# Fitting a nanobody to an acidic site on a phage protein

The site on this target, a phage protein from Eubacteriales, posed a problem of charge. Its helices, strands and loops were crowded with aspartate and glutamate, which are costly to take out of water unless a partner supplies salt bridges or hydrogen bonds. Among them lay aromatic rings and arginines, so a binder also had nonpolar and positive patches to accommodate.

Target sequence: MDKYDKELLKKIDSGEELTRSELCDIIFEFEIERKDGGNRRWSRSVTTISKIGDRYFSTTWEEGLTEYQENEYYYQPVEVEKKTYEKTITVNEWVPVNQESEDK

Starting nanobody sequence: QVKLEESGGGLVQAGRSLRLSCAASEHLRSVGRLGWFRQAPGKERESVAVIRIYDGRISYADSVKGRFTISRDNAKKTLYLQMNSLKPEDTAVYYCAALRGRNTDLASWGQGTQVTVSS

None of these binders was made or assayed, and all structures and outcomes are computed predictions. Residues are numbered sequentially along each chain rather than by an antibody scheme. Each trial was compared with the baseline, the best design up to that point, and its replacements were carried forward only if it ranked higher.

## 1. Y54R and L106I

Y54R with L106I ranked lower than the starting design. In the binder's CDR2, Tyr54 had rested against target Cys24, Asp25, Phe28 and Glu29 and hydrogen-bonded to Asp25, while Leu106 in CDR3 only grazed target Glu31 and Ile32. The variant could not be placed reliably. Arginine might suit the nearby acids, but it was probably a poor substitute for a ring against the nonpolar residues.

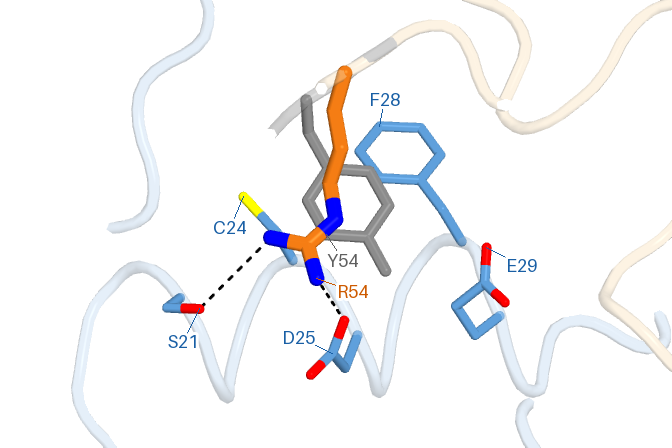
Y54R beside target Cys24, Asp25, Phe28 and Glu29, with the old side chain gray, the new one orange and target residues blue. Here and below, any dashes link polar atoms that lie close in one sampled model; the text counts only contacts that most of the models share.

## 2. G101D and R102A

The CDR3 replacements G101D and R102A were predicted to be damaging. Binder Gly101 and Arg102 had made backbone-to-backbone hydrogen bonds with target Phe28 and Glu29, respectively, and the arginine also formed a salt bridge with target Asp5 and lay against Phe30. No dependable pose emerged, but removing a cation while adding an acid plausibly made the loop a worse match for this negative surface.

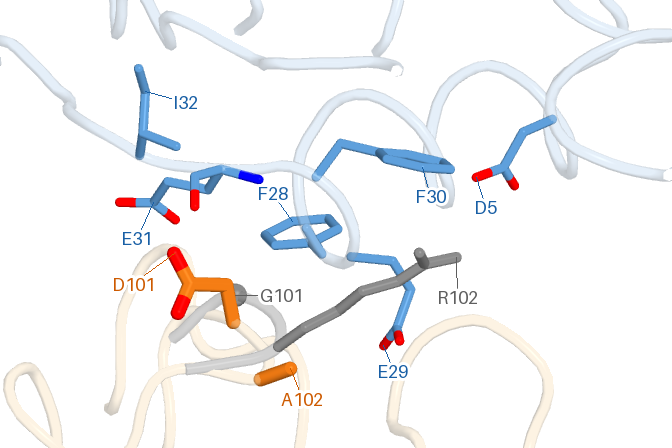
G101D and R102A laid onto the baseline pose, near target Asp5, Phe28, Glu29 and Phe30.

## 3. S30G and R102T

Combining S30G with R102T gave a design that ranked lower. Binder Ser30, in CDR1, had hydrogen-bonded to target Glu63 and, through its own backbone, to target Arg34. The new contacts were uncertain. Glycine lacks the serine hydroxyl, and threonine cannot form a salt bridge with target Asp5, so either replacement could have been responsible.

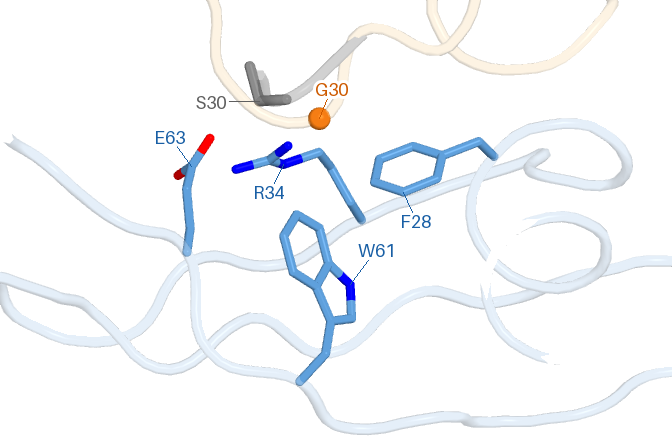
S30G laid onto the baseline pose, near target Arg34, Trp61 and Glu63.

## 4. R52L and R100K

With R52L and R100K, the design ranked far lower. Binder Arg52 in CDR2 had paired with target Asp25, while Arg100 in CDR3 paired with target Glu31 and leaned on both that residue and the like-charged Arg34. The variant's position was unresolved. Leucine removed a charge, and lysine kept one without arginine's flat guanidinium group, so both salt bridges may have suffered.

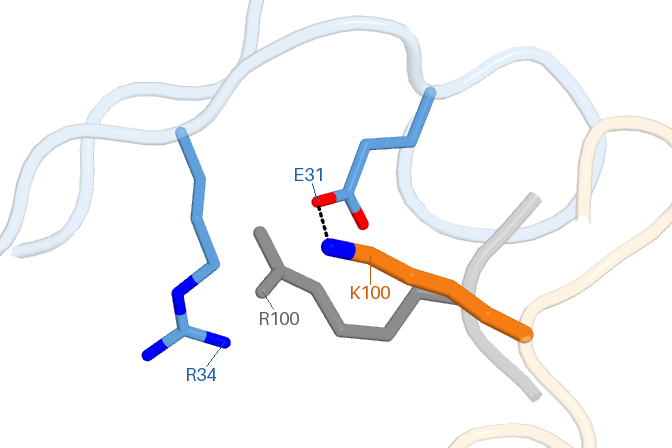
R100K beside target Glu31 and Arg34.

## 5. R100H and R102H

R100H together with R102H was predicted to be severely damaging. Histidine is shorter than arginine and mostly uncharged at neutral pH. Although no trustworthy complex was available to confirm it, CDR3 probably lost the reach and charge needed for its salt bridges to target Glu31 and Asp5.

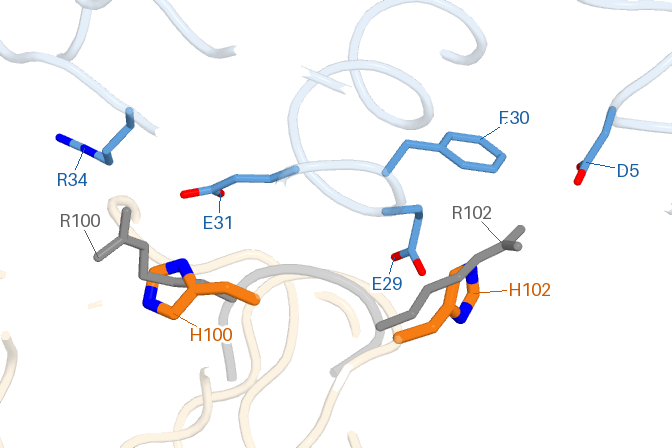
R100H and R102H with target Asp5, Phe30, Glu31 and Arg34.

## 6. R29I and G32V

The CDR1 pair R29I and G32V ranked lower. Binder Arg29 had lain along target Glu67, hydrogen-bonding to the backbone of Thr66 and Glu67, with its own backbone bonded to target Asn71. Binder Gly32 had just brushed target Phe28. The variant had no clear placement, but isoleucine's side chain cannot donate hydrogen bonds, and valine may have crowded the space left by glycine.

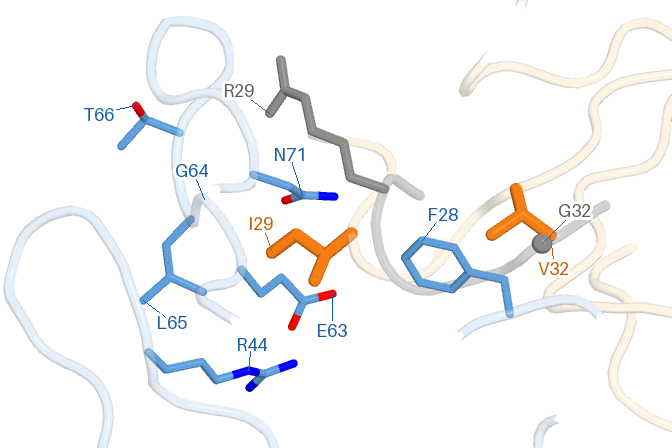
R29I and G32V near target Phe28, Thr66 and Asn71.

## 7. R29K and R100K

R29K and R100K were predicted to be damaging as a pair. Net charge was unchanged, yet the variant could not be positioned with confidence. This suggested that at least one position needed more than a positive charge, perhaps arginine's broader set of hydrogen-bond donors for the target's loop backbone or its Glu31.

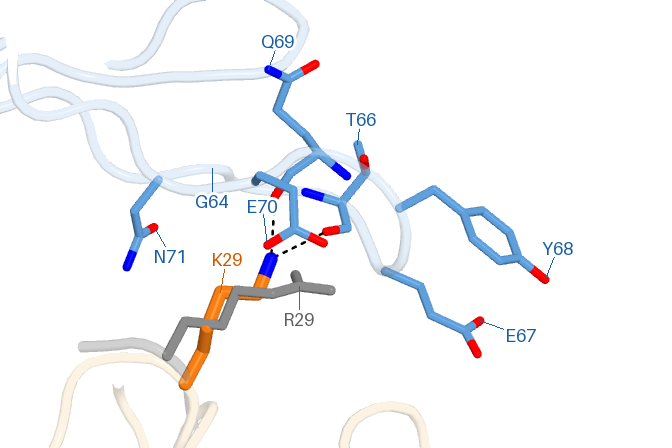
R29K beside the target loop, including Thr66, Glu67 and Asn71.

## 8. Y54I and L106A

The variant carrying Y54I and L106A ranked far lower, and its binding geometry was uncertain. Isoleucine kept binder position 54 hydrophobic, but offered neither a flat ring for target Cys24 and Phe28 nor a hydroxyl for Asp25. As in trial 1, losing the ring was a plausible cause, although both trials also altered binder Leu106.

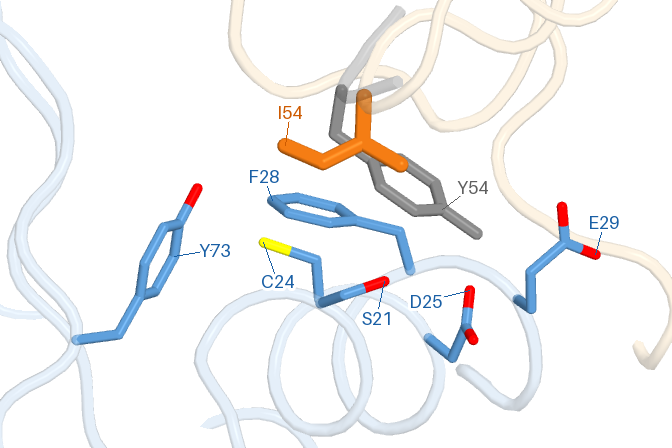
Y54I facing target Cys24, Asp25, Phe28 and Glu29.

## 9. S30V and R33Y

S30V plus R33Y was predicted to be strongly damaging. In the baseline's CDR1, Ser30 had hydrogen-bonded to target Glu63, and Arg33 had formed a salt bridge with target Glu29. Valine has no hydroxyl and tyrosine no positive charge, so both acids may have lost a partner, though the variant's contacts could not be established.

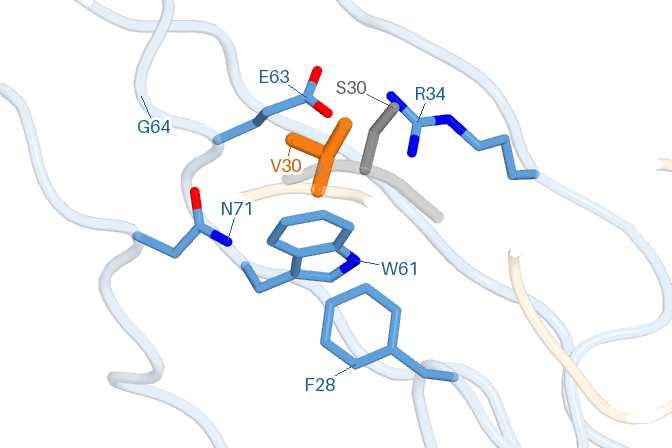
S30V near target Arg34, Trp61 and Glu63.

## 10. R29E and S30D

Introducing R29E and S30D left the design ranked far lower, without a credible pose. In the baseline arrangement, these replacements would have put carboxylates near target Glu63, Glu67 and the loop backbone, where the binder had previously offered hydrogen-bond donors. Charge repulsion and lost hydrogen bonds were the likely costs.

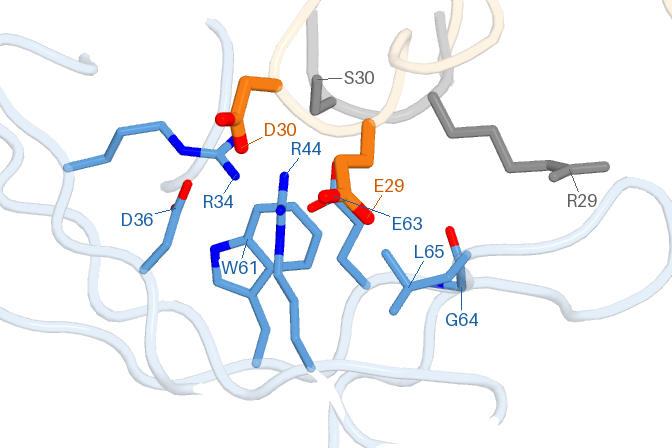
R29E and S30D laid onto the baseline pose, near target Arg34, Asp36, Arg44 and Glu63.

## 11. L28T and D105A

L28T with D105A was predicted to be tolerated, ranking about level with the baseline, and was not carried forward. Neither binder position, 28 in CDR1 or 105 in CDR3, touched the target consistently before or after. Binder Arg29 gained a hydrogen bond to the backbone of target Gln69, but that bond and the removal of an acid brought no evident net benefit.

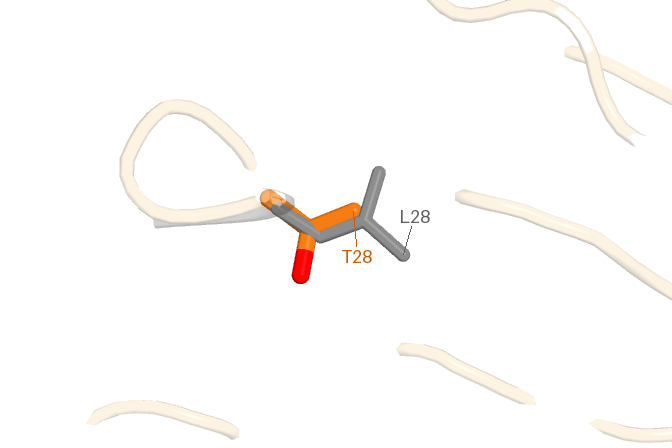
L28T, with no target residue close enough to be drawn.

## 12. R100F and R102S

R100F and R102S together ranked far lower. Phenylalanine could in principle have kept some of binder Arg100's packing, but neither new residue could form salt bridges with target Glu31 or Asp5. The complex was poorly defined, and the result, like trial 5, pointed to a need for positive charge in this part of CDR3.

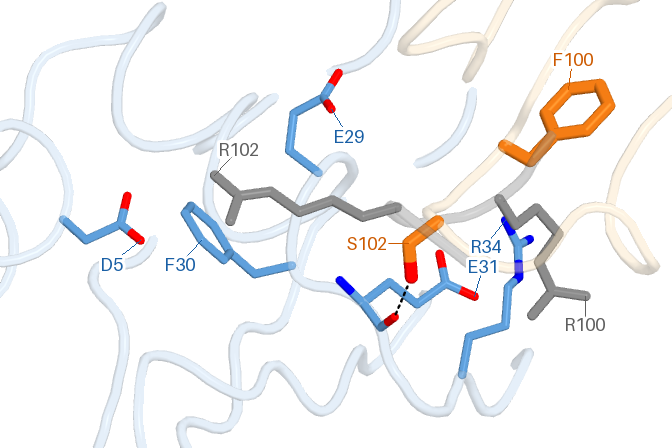
R100F and R102S with target Asp5, Phe30, Glu31 and Arg34.

## 13. R29M and G32W

The combination of R29M and G32W was predicted to be damaging. Methionine has much of arginine's length but lacks the donors that had engaged the backbone of target Thr66 and Glu67. Tryptophan may also have been difficult to fit near target Phe28. Neither explanation could be checked, because the variant's placement was unreliable.

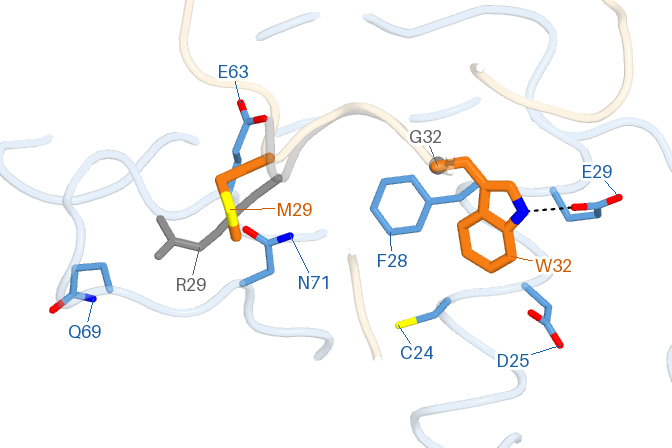
R29M and G32W near target Phe28, Glu29, Gln69 and Asn71.

## 14. S30R and Y54F

S30R with Y54F ranked higher and became the baseline. Binder Arg30 kept the backbone hydrogen bond to target Arg34, packed against Arg34 and Glu63, and formed salt bridges with Asp36 and Glu63. Reaching those acids apparently outweighed sitting near the positive charges of target Arg34 and Arg44.

Binder Phe54 stayed against target Cys24 and Phe28 but gave up tyrosine's contacts with Asp25 and Glu29. Elsewhere, binder Arg29 added hydrogen bonds to the backbone of target Gly64 and Gln69, and binder Arg52 gained a salt bridge with target Glu29. The new arginine offered the readiest explanation, but neither replacement was tried alone.

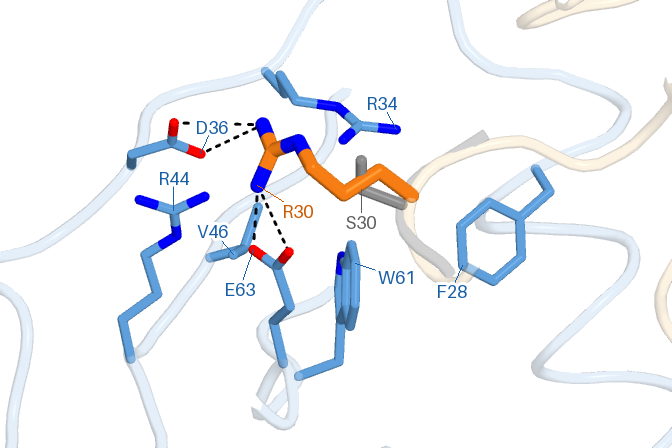
S30R among target Arg34, Asp36, Arg44 and Glu63.

## 15. G32N and R102K

Against the new baseline, G32N with R102K ranked far lower. Binder Gly32 had only skimmed target Phe28 and Glu29, so any cost there may have involved loop shape. Lysine retained a charge for target Asp5 but might have covered Phe30 less well than arginine. With no secure pose, both ideas remained conjecture.

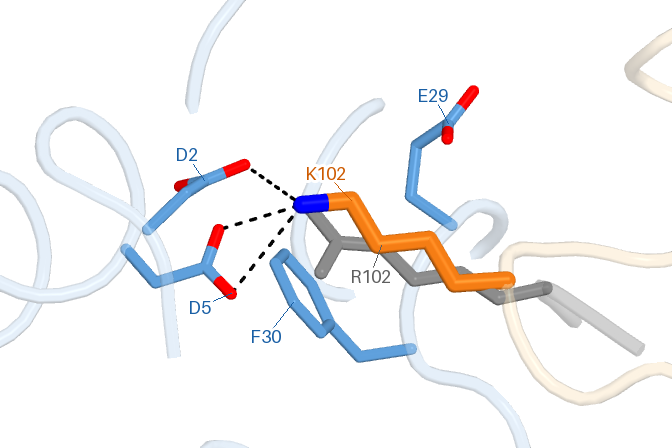
R102K near target Asp2, Asp5, Glu29 and Phe30.

## 16. R29T and R102N

R29T and R102N were jointly predicted to be highly damaging. Binder Arg29 had by then been hydrogen-bonding to the backbone of target Gly64, Thr66, Glu67 and Gln69, while binder Arg102 still paired with target Asp5. The new arrangement was unclear, but these short, neutral side chains probably could not sustain either interaction.

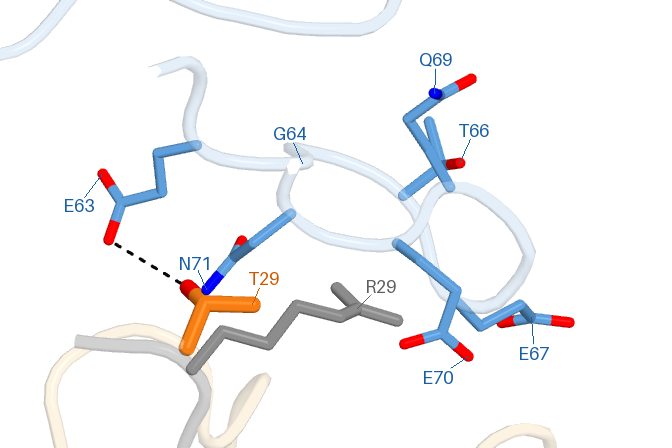
R29T beside target Gly64, Thr66, Glu67, Gln69 and Asn71.

## 17. G32A and L34M

The design with G32A and L34M ranked far lower and yielded no convincing pose. Contacts did not explain this, since binder Gly32 met the target only lightly and binder Leu34 had no persistent contact. Either replacement might have disturbed the conformation of CDR1, as glycine permits unusual backbone angles and leucine often supports a loop from within.

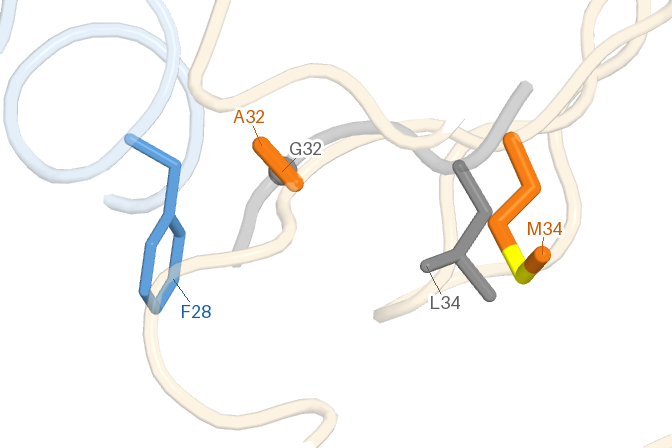
G32A and L34M with target Phe28.

## 18. F54Y and I58T

F54Y with I58T was predicted to be advantageous, and both were carried forward. The binder's restored Tyr54 kept its ring against target Cys24 and Phe28 and added hydrogen bonds to Asp25 and Glu29. Position 58, also in CDR2, made no lasting target contact with either side chain.

Binder Glu26 gained a salt bridge with target Arg44 while approaching the like-charged Glu63, and binder His27 bonded to the backbone of target Leu65. Binder Arg52 lost its bridge to target Glu29. The hydroxyl plausibly suited the acidic rim of the nonpolar patch, though I58T may have contributed.

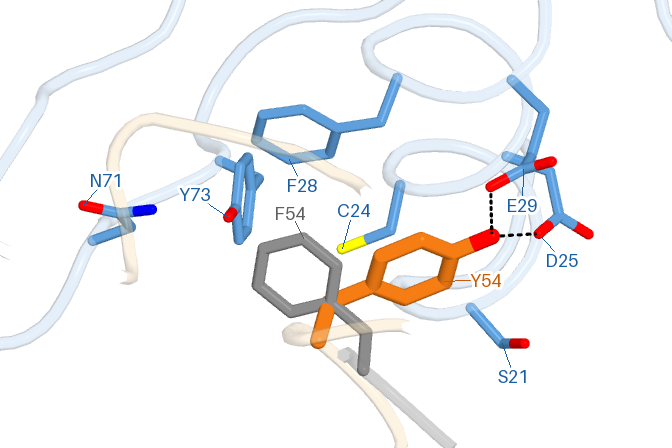
F54Y facing target Cys24, Asp25, Phe28 and Glu29.

## 19. I53T and T104S

I53T and T104S ranked higher and were kept. Neither binder position, 53 in CDR2 or 104 in CDR3, engaged the target steadily before or after, so direct contacts did not account for the gain. An indirect effect on the neighbouring loop residues was possible.

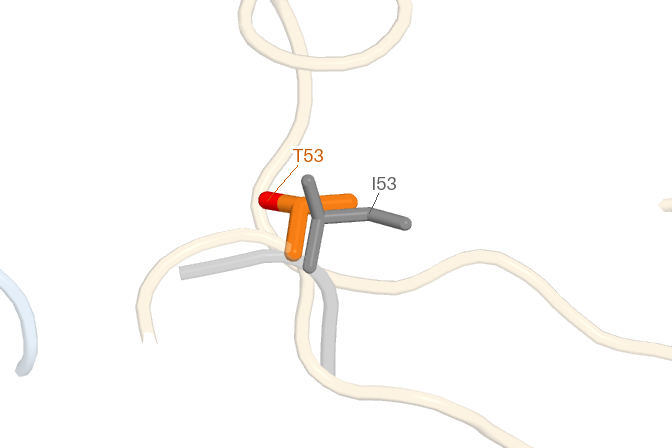
I53T, with no target residue near enough to appear.

## The final design

The design from trial 19 was the best overall. It ranked far higher than the start and had a confidently predicted interface. It carried S30R, I53T, I58T and T104S, with position 54 back at tyrosine.

Final nanobody sequence: QVKLEESGGGLVQAGRSLRLSCAASEHLRRVGRLGWFRQAPGKERESVAVIRTYDGRTSYADSVKGRFTISRDNAKKTLYLQMNSLKPEDTAVYYCAALRGRNSDLASWGQGTQVTVSS

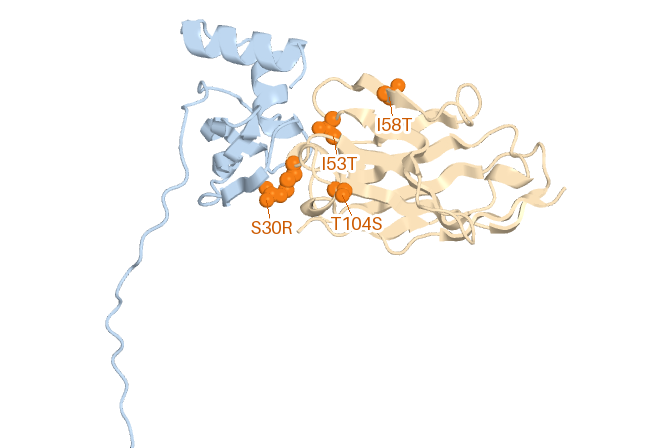
The final complex, with the target pale blue, the binder pale orange and side chains that differ from the start as orange spheres.

## What this target wants from a binder

The predictions favored arginines spread across the acidic surface. Binder Arg30 paired with target Asp36 and Glu63, and binder Arg33, Arg52, Arg100 and Arg102 paired with target Glu29, Asp25, Glu31 and Asp5, respectively. Binder Arg29 supplied hydrogen bonds to the target's loop backbone between Gly64 and Gln69.

They also favored an aromatic ring at binder position 54 against target Cys24 and Phe28, with tyrosine adding a bond to Asp25. Binder Gly101 provided a backbone link to target Phe28, and binder Leu106 ended up against target Ile32.

Designs ranked lower when they exchanged interface arginines, even for lysine, placed acids at binder positions 29, 30 or 101, removed the ring at 54, or replaced binder Gly32. Because replacements always came in pairs, these cautions rested on combined effects. Overall, the predictions favored long, positively charged hydrogen-bond donors around an aromatic contact, with further variation kept to positions outside the interface, such as 28, 53, 58, 104 and 105 of the binder.